# Design review of a minibinder for a bacterial DUF1330 domain-containing protein

The binder covers one face of a helix in this bacterial DUF1330 domain-containing protein, together with neighbouring strands and a loop. The surface mixes aromatic and aliphatic side chains with small residues and charged groups.

Target sequence: MFYVISRVGTYVLGIQSGRCVVVYALNVFNFIEGQENDYKEYSVKAGKIIYGKGGRVISSGWNPIRELRGDIKRRHMIVVEFPSEQVFQEFLDEAEKDDIHRLRENSTADYIWTLYEPWDMREWVKHSK

Starting binder, 93 residues: GKSTDELQAIVDRVLAEVKAENGGEVTPEAIEQFVDRVIALFDSGELTEADVYGIMNMLGHPIFVPNLTQEQRDLFYLVFKEELTEAKARKAQ

Predicted starting complex, target first:
Amino acid sequence: MFYVISRVGTYVLGIQSGRCVVVYALNVFNFIEGQENDYKEYSVKAGKIIYGKGGRVISSGWNPIRELRGDIKRRHMIVVEFPSEQVFQEFLDEAEKDDIHRLRENSTADYIWTLYEPWDMREWVKHSK
Amino acid sequence: GKSTDELQAIVDRVLAEVKAENGGEVTPEAIEQFVDRVIALFDSGELTEADVYGIMNMLGHPIFVPNLTQEQRDLFYLVFKEELTEAKARKAQ
Repeated sequence: MFYVISRVGTYVLGIQSGRCVVVYALNVFNFIEGQENDYKEYSVKAGKIIYGKGGRVISSGWNPIRELRGDIKRRHMIVVEFPSEQVFQEFLDEAEKDDIHRLRENSTADYIWTLYEPWDMREWVKHSK
Repeated sequence: GKSTDELQAIVDRVLAEVKAENGGEVTPEAIEQFVDRVIALFDSGELTEADVYGIMNMLGHPIFVPNLTQEQRDLFYLVFKEELTEAKARKAQ
């Protein structure tokens, strides 16, 4: 697993620094009843930016089936994949310039929006410490 | 470019057409036919690049197209990505 590049840099197991790696944006929220058209407009405008920059929706869910642990508080989930954290930031900046976030804010409630790194479980399991 | 309603109408129409030609199902062939038709609209100038991205988003998002499996949504994305890349290259010549 380990190797060392003595002149330029060193890779050590588990080091994540400044690399262009995929990120996942988790969106969990509710609709405000009667405001679905604003969400649709947001989704089209945001989607054009997201897909144009190489991102995509990779998973979505609605209408929770069963409470397995904890309380059900949000009825929609969407995971958006971006090629990098920098591309996600570019999306945020462009959406801010175009005032697109307002459409989301007006149409959704209880919004949780979190950016995650990919989890490489094989490397995690191999951790010898 | 197209409004949200106009993009939705295109998606609904073309999806219905390709399903009818493929036994009422969204088969891999229907997906390829859908993408070919949208790319033809891009090639002709009727749709902008941004319009195509809007359609790609709609096919990945249940609020616009609720009855696709994730496998179908993934295949739409793969085929669109490949075909749009080629179409953009053709227009750049």

At the start, the binder's third helix lays Tyr53, Met56 and Asn57 against target Tyr51. The following loop, from His61 to Phe64, covers the area around target Tyr39 and Lys40. Thr4 in the binder's first helix meets the target helix, while its fourth helix reaches the strands.

None of these binders has been made or assayed, so all structures and binding effects are predictions. Each candidate is built from and compared with the reference, the best design up to that point.

1. His61→Tyr, in the binder's interface loop, makes the modelled interaction much weaker. Histidine hydrogen-bonds to target Tyr39 and rests against both it and Ile78. The candidate has no reliably predicted position on the target, so a poor fit for the larger ring is only an inference.

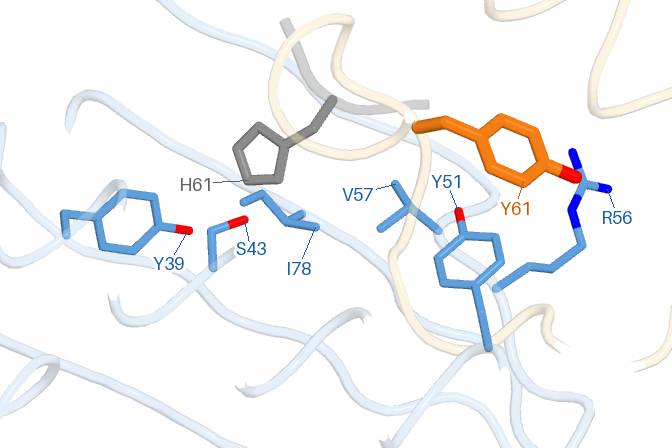
His61→Tyr is overlaid on the earlier pose, with the old side chain gray, the new one orange, and target residues including Tyr39 and Ile78 blue. Only one of the repeated predictions is pictured each time, with dashes for its possible hydrogen bonds; the text counts only contacts that most of the models share.

2. With Ile63→Asp in the loop and Tyr77→Phe in the fourth helix, the modelled interaction weakens greatly. Ile63 lies against target Phe31, Tyr39 and Lys40, and binder Tyr77 against target Tyr51 and Arg56. No dependable complex emerges. Burying a carboxylate beside aromatic rings could be costly, but that effect cannot be separated from losing the tyrosine hydroxyl.

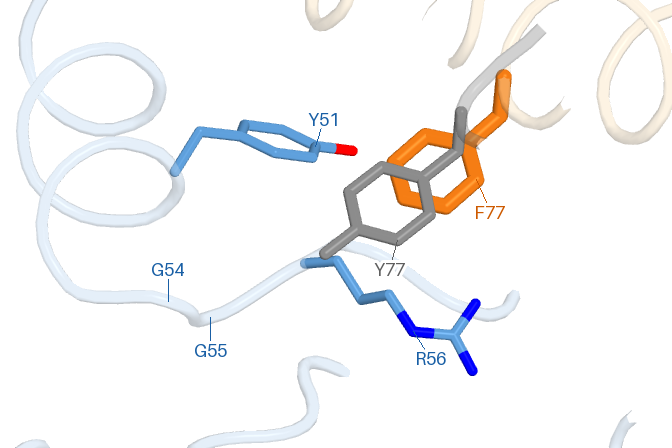
Tyr77→Phe is shown with target Tyr51, Gly54, Gly55 and Arg56.

3. The loop change Phe64→Ile gives a much weaker modelled interaction. Phenylalanine spans target Lys40, Ser43 and Val44, whereas isoleucine reaches only Lys40. Binder His61 also loses its hydrogen bond to target Tyr39, and binder Ile63 leaves Lys40. New contacts from binder Thr4, Gln8 and Met58 do not compensate, suggesting that a broad, flat ring suits this helix face better than a branched chain.

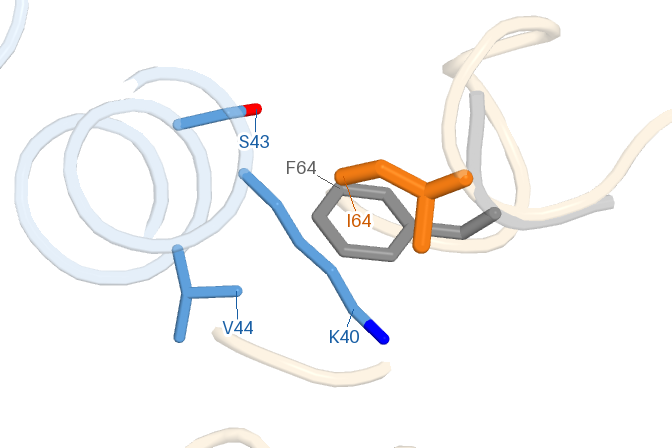
Phe64→Ile is shown with target Lys40, Ser43 and Val44.

4. Tyr53→Gln, in the third helix, sharply weakens the modelled interaction. The tyrosine covers target Lys48, Tyr51 and Gly52, and without it the binder's placement is uncertain. Glycine leaves room for a ring to lie close to the target backbone, a space that flexible, polar glutamine probably fills poorly.

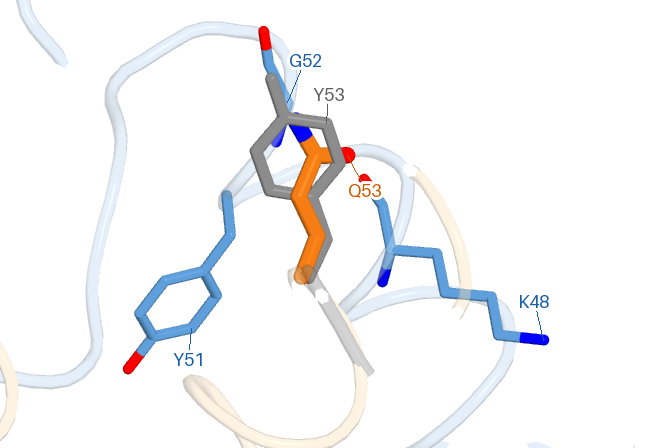
Tyr53→Gln is overlaid on the earlier pose beside target Lys48, Tyr51 and Gly52.

5. Pairing Met56→Lys in the third helix with Tyr77→Asn in the fourth leaves the modelled interaction far weaker. Both original residues touch target Tyr51, while the new contacts cannot be assigned reliably. A charge in place of methionine may be unwelcome beside that ring, although neither change is examined alone.

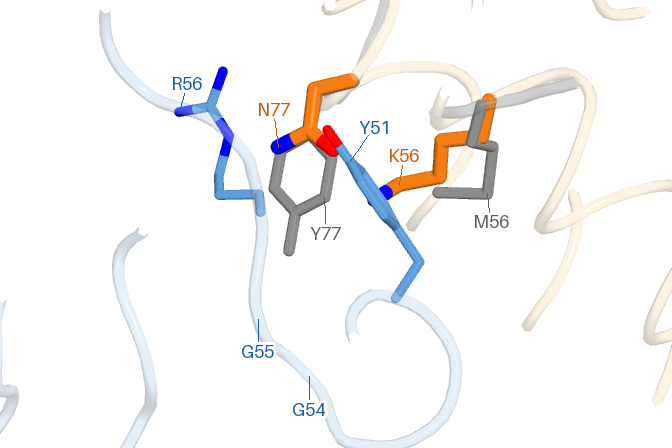
Met56→Lys and Tyr77→Asn are overlaid on the earlier pose near target Tyr51 and Arg56.

6. Asp12→Arg in the first helix and His61→Asn in the loop together weaken the modelled interaction. Position 12 has no lasting target contact in either form. Asn61 hydrogen-bonds to target Ser43, giving up histidine's contacts with Tyr39 and Ile78. Binder Thr4 also loses its bond to target Glu41, and binder Ile63 leaves target Phe31. The loop change seems the likelier cause, but is not isolated.

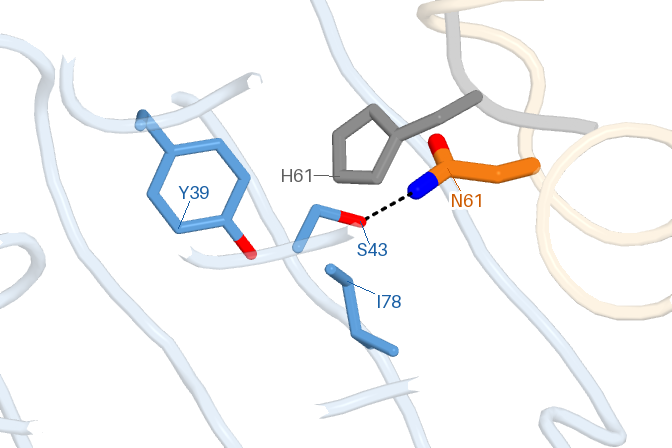
His61→Asn is shown with target Tyr39, Ser43 and Ile78.

7. Asp12→Asn in the first helix and Tyr77→Gly in the fourth together strengthen the modelled interaction. Neither new residue holds a steady target contact. The tyrosine's contacts with target Tyr51 and Arg56 disappear, as does binder Asp74's salt bridge to Arg56. In exchange, the backbone of binder Gly60 hydrogen-bonds to target Ser60, and binder Pro62 and Pro66 meet target Trp62. Removing bulk may let the loop settle differently. Both changes enter the reference.

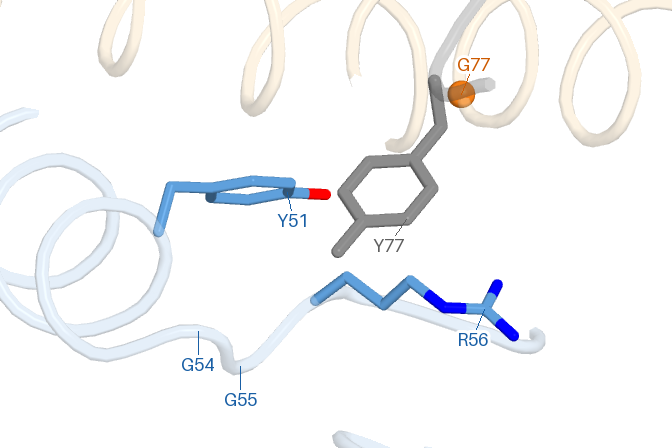
Tyr77→Gly is shown with target Tyr51, Gly54, Gly55 and Arg56.

8. Gly77→Tyr restores the fourth-helix ring, and the modelled interaction becomes much weaker. Although glycine makes no steady contact, replacing it leaves no trustworthy bound arrangement. Binder Asn12 is retained, so this comparison isolates a preference for glycine over tyrosine here, perhaps because the ring hinders the binder's seating.

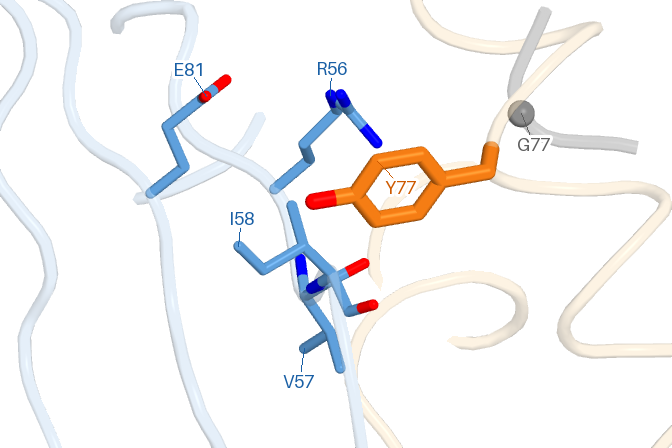
Gly77→Tyr is overlaid on the earlier pose near target Arg56, Val57, Ile58 and Glu81.

9. After Thr4→Tyr in the first helix and Ala50→Trp in the third, the modelled interaction is far weaker. Threonine hydrogen-bonds to target Glu41 and touches Val44, while alanine only grazes target Lys48. Either large ring might crowd the target helix, but the candidate's position is too uncertain to tell.

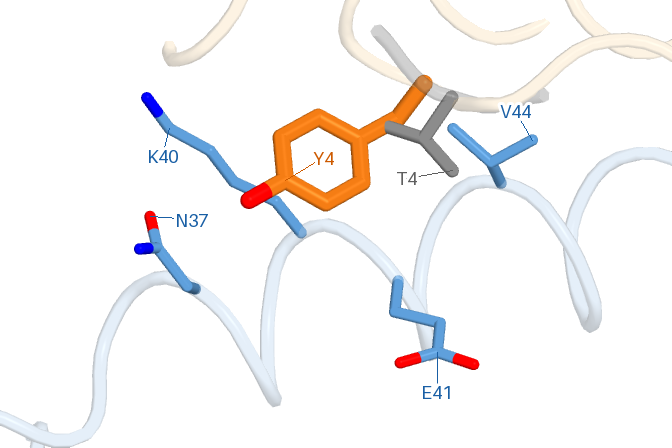
Thr4→Tyr is shown with target Asn37, Lys40, Glu41 and Val44.

10. Ala50→Asp and Tyr53→Val, both in the third helix, greatly weaken the modelled interaction. No convincing complex is predicted. The alanine is marginal to the interface, whereas short, branched valine probably cannot reproduce tyrosine's coverage of target Lys48, Tyr51 and Gly52. This pair alone cannot establish which change is responsible.

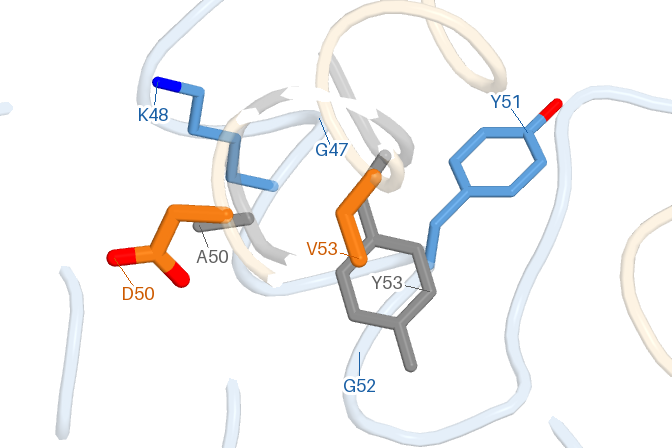
Ala50→Asp and Tyr53→Val are shown with target Gly47, Lys48, Tyr51 and Gly52.

11. Gly60→Ser, at the end of the third helix, yields a stronger modelled interaction. The residue keeps its backbone bond to target Ser60 and adds a hydrogen bond to target Tyr51 and contact with Val57. Binder His61 trades its contacts with target Tyr39 for Val57. A small hydroxyl side chain appears to use space that glycine leaves empty, and the change is carried forward.

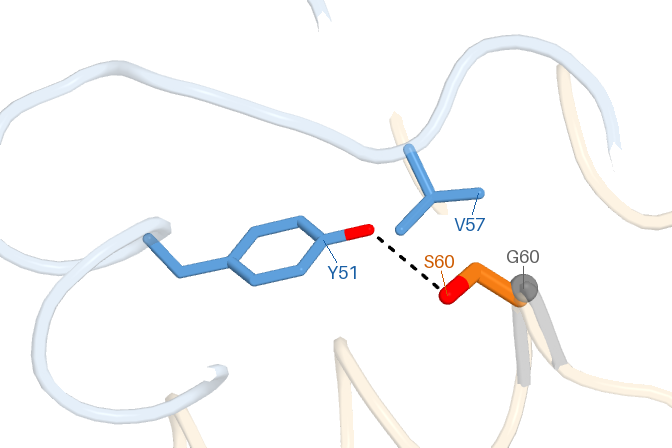
Gly60→Ser is shown with target Tyr51 and Val57.

12. Combining Tyr53→Val in the third helix with Phe64→Met in the loop makes the modelled interaction much weaker. The original rings cover separate stretches of the target helix, around Tyr51 and Val44 respectively, and the candidate cannot be placed with confidence. The result fits the earlier losses at both positions without dividing the cost between them.

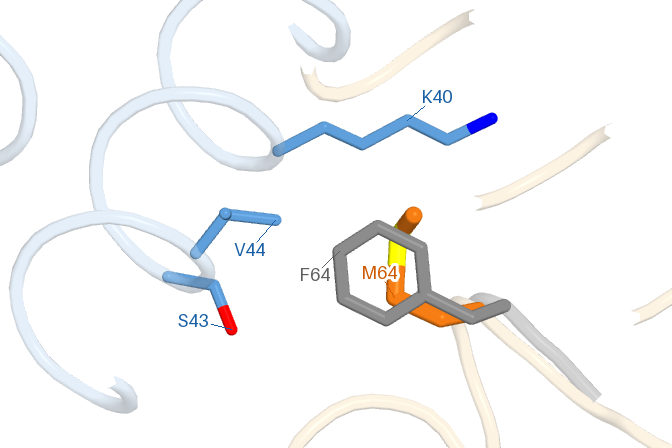
Phe64→Met is overlaid on the earlier pose beside target Lys40, Ser43 and Val44.

13. With Lys2→Thr near the binder's amino terminus and Gly54→Asp in its third helix, the modelled interaction weakens sharply. Both original residues only brush target Lys48, and the new arrangement is unresolved. These contacts do not explain the loss, though aspartate may need room that glycine does not.

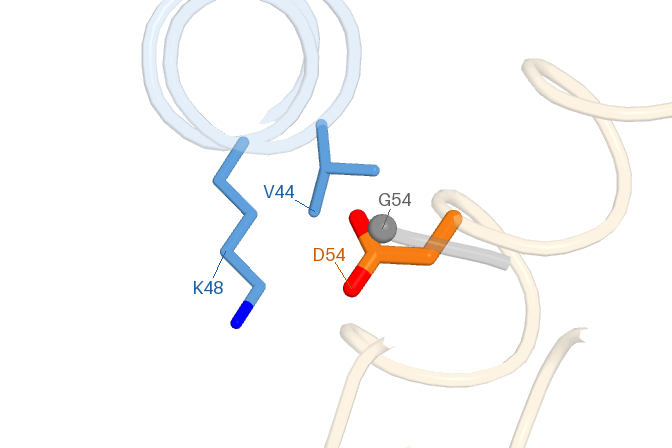
Gly54→Asp is shown with target Val44 and Lys48.

14. The first-helix change Thr4→Arg produces a far weaker modelled interaction. Arginine replaces the hydrogen bond to target Glu41 with a salt bridge, keeps contact with Val44 and adds Lys40. These apparently favorable contacts do not account for the result. In general, an exposed salt bridge need not repay the cost of ordering a long side chain.

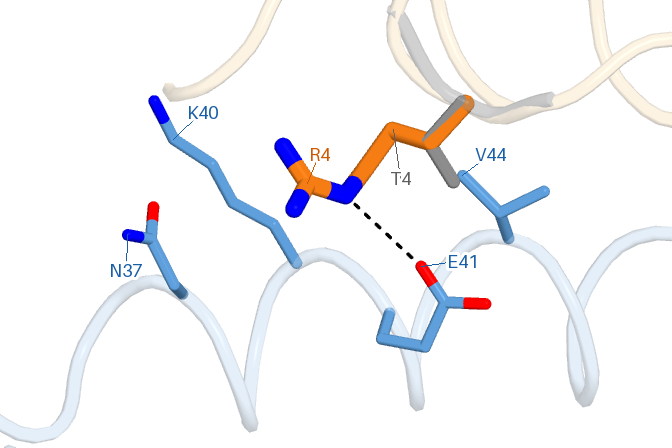
Thr4→Arg is shown near target Lys40, Glu41 and Val44, with the old binder overlaid on the new pose.

15. Asp51→Tyr, in the binder's third helix, leaves the modelled interaction much weaker. The ring lies against target Lys48, which aspartate scarcely reaches. Binder Thr4 gains contact with target Lys40, while binder Pro62 loses target Ser60. The added bulk may shift the binder away from the strand, but the contacts offer no firm explanation.

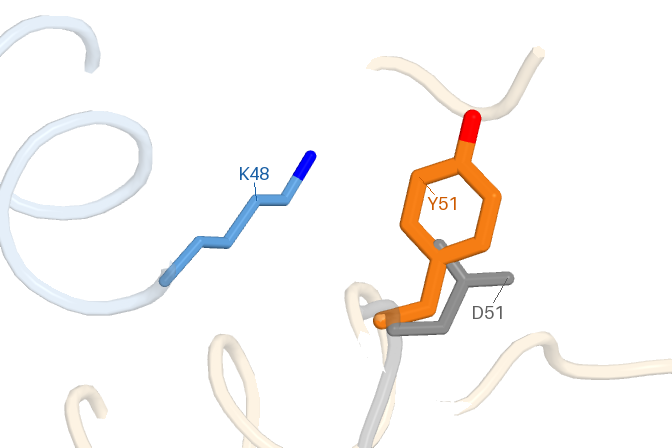
Binder Asp51→Tyr is shown with target Lys48.

16. With Asn57→Leu in the third helix, the modelled interaction gets stronger. Asparagine hydrogen-bonds to the side chain and backbone of target Ser43. Leucine instead rests against that residue, keeping contact with target Gly47 and Tyr51. Binder His61 regains its bond to target Tyr39, and both it and binder Ile63 settle against that ring. The backbone bond to target Ser60 is lost, along with the loop contacts from His61 to target Val57 and Pro62 to target Trp62. A nonpolar side chain is probably easier to bury here than an amide. Leu57 joins the reference.

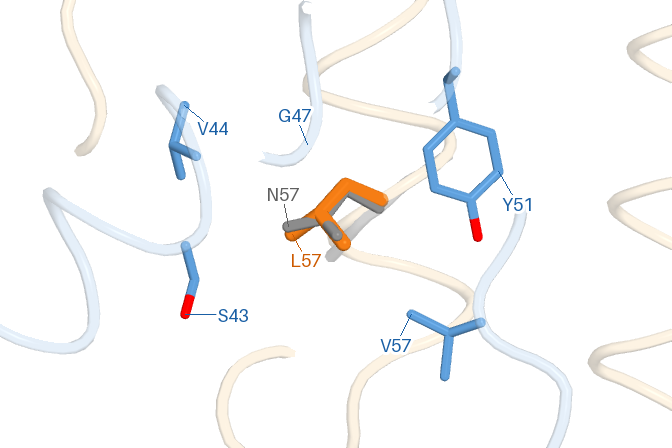
Asn57→Leu is shown with target Ser43, Val44, Gly47, Tyr51 and Val57.

17. Leu57→Met, at the same position, leaves the modelled interaction about as strong. Methionine keeps target Gly47 and Tyr51 and exchanges Ser43 for Val57. The site seems to accept either hydrophobic shape, and the reference keeps leucine.

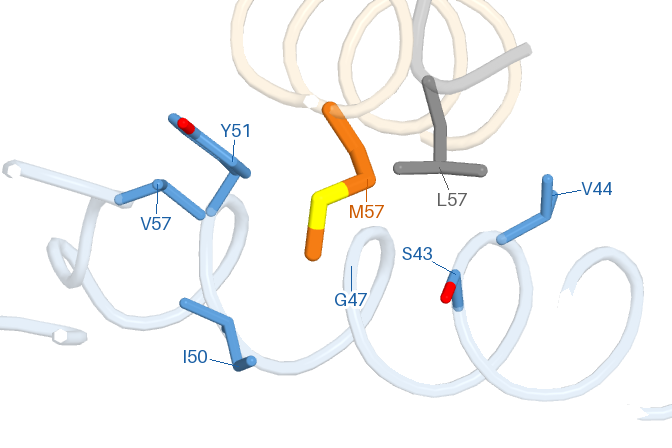
Leu57→Met is shown with target residues including Ser43, Gly47, Tyr51 and Val57.

18. Ala50→Asp, alone in the third helix, makes little difference to the modelled interaction. Both side chains merely skim target Lys48, and no salt bridge appears. This points to Tyr53→Val as the likely liability in candidate 10, although the reference has since changed. Alanine stays.

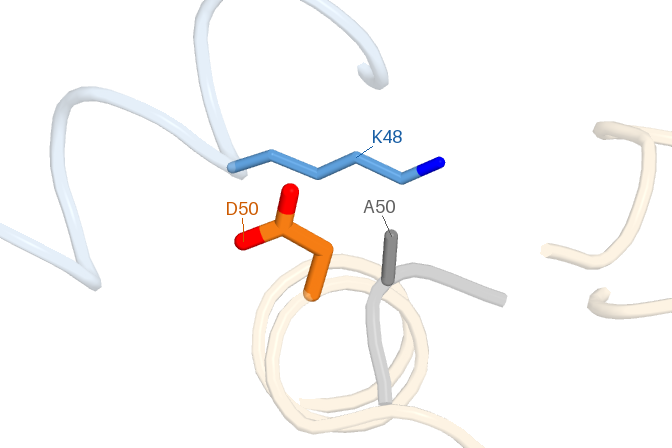
Ala50→Asp is shown with target Lys48.

The best design overall is candidate 16, carrying Asp12→Asn, Asn57→Leu, Gly60→Ser and Tyr77→Gly. Its modelled interaction is much stronger than the starting binder's, and its interface is predicted with confidence.

Final sequence: GKSTDELQAIVNRVLAEVKAENGGEVTPEAIEQFVDRVIALFDSGELTEADVYGIMLMLSHPIFVPNLTQEQRDLFGLVFKEELTEAKARKAQ

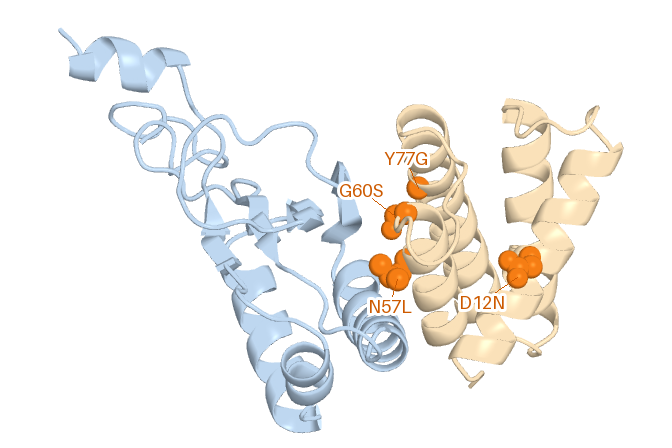
The final complex shows the target in pale blue and the binder in pale orange, with side chains that differ from the start as orange spheres.

Against this target, the predictions favor aromatic coverage of the helix: binder Tyr53 over target Lys48, Tyr51 and Gly52, and binder Phe64 over target Lys40, Ser43 and Val44. Around target Tyr51, they favor leucine or methionine at binder position 57 and a small hydrogen-bonding serine at 60. They also favor keeping binder His61 against target Tyr39, compact Thr4 beside target Glu41, and glycine rather than tyrosine at 77. Binder Met56 and Ile63 add hydrophobic contact, though each is varied only in a pair. Binder Pro62 and Gln70 touch the strands but are never varied, and Asn12 has no demonstrated role.

The predictions argue against replacing the rings at binder positions 53, 61 and 64, adding bulk at 4 or 51, and assuming that an extra contact or salt bridge means stronger binding.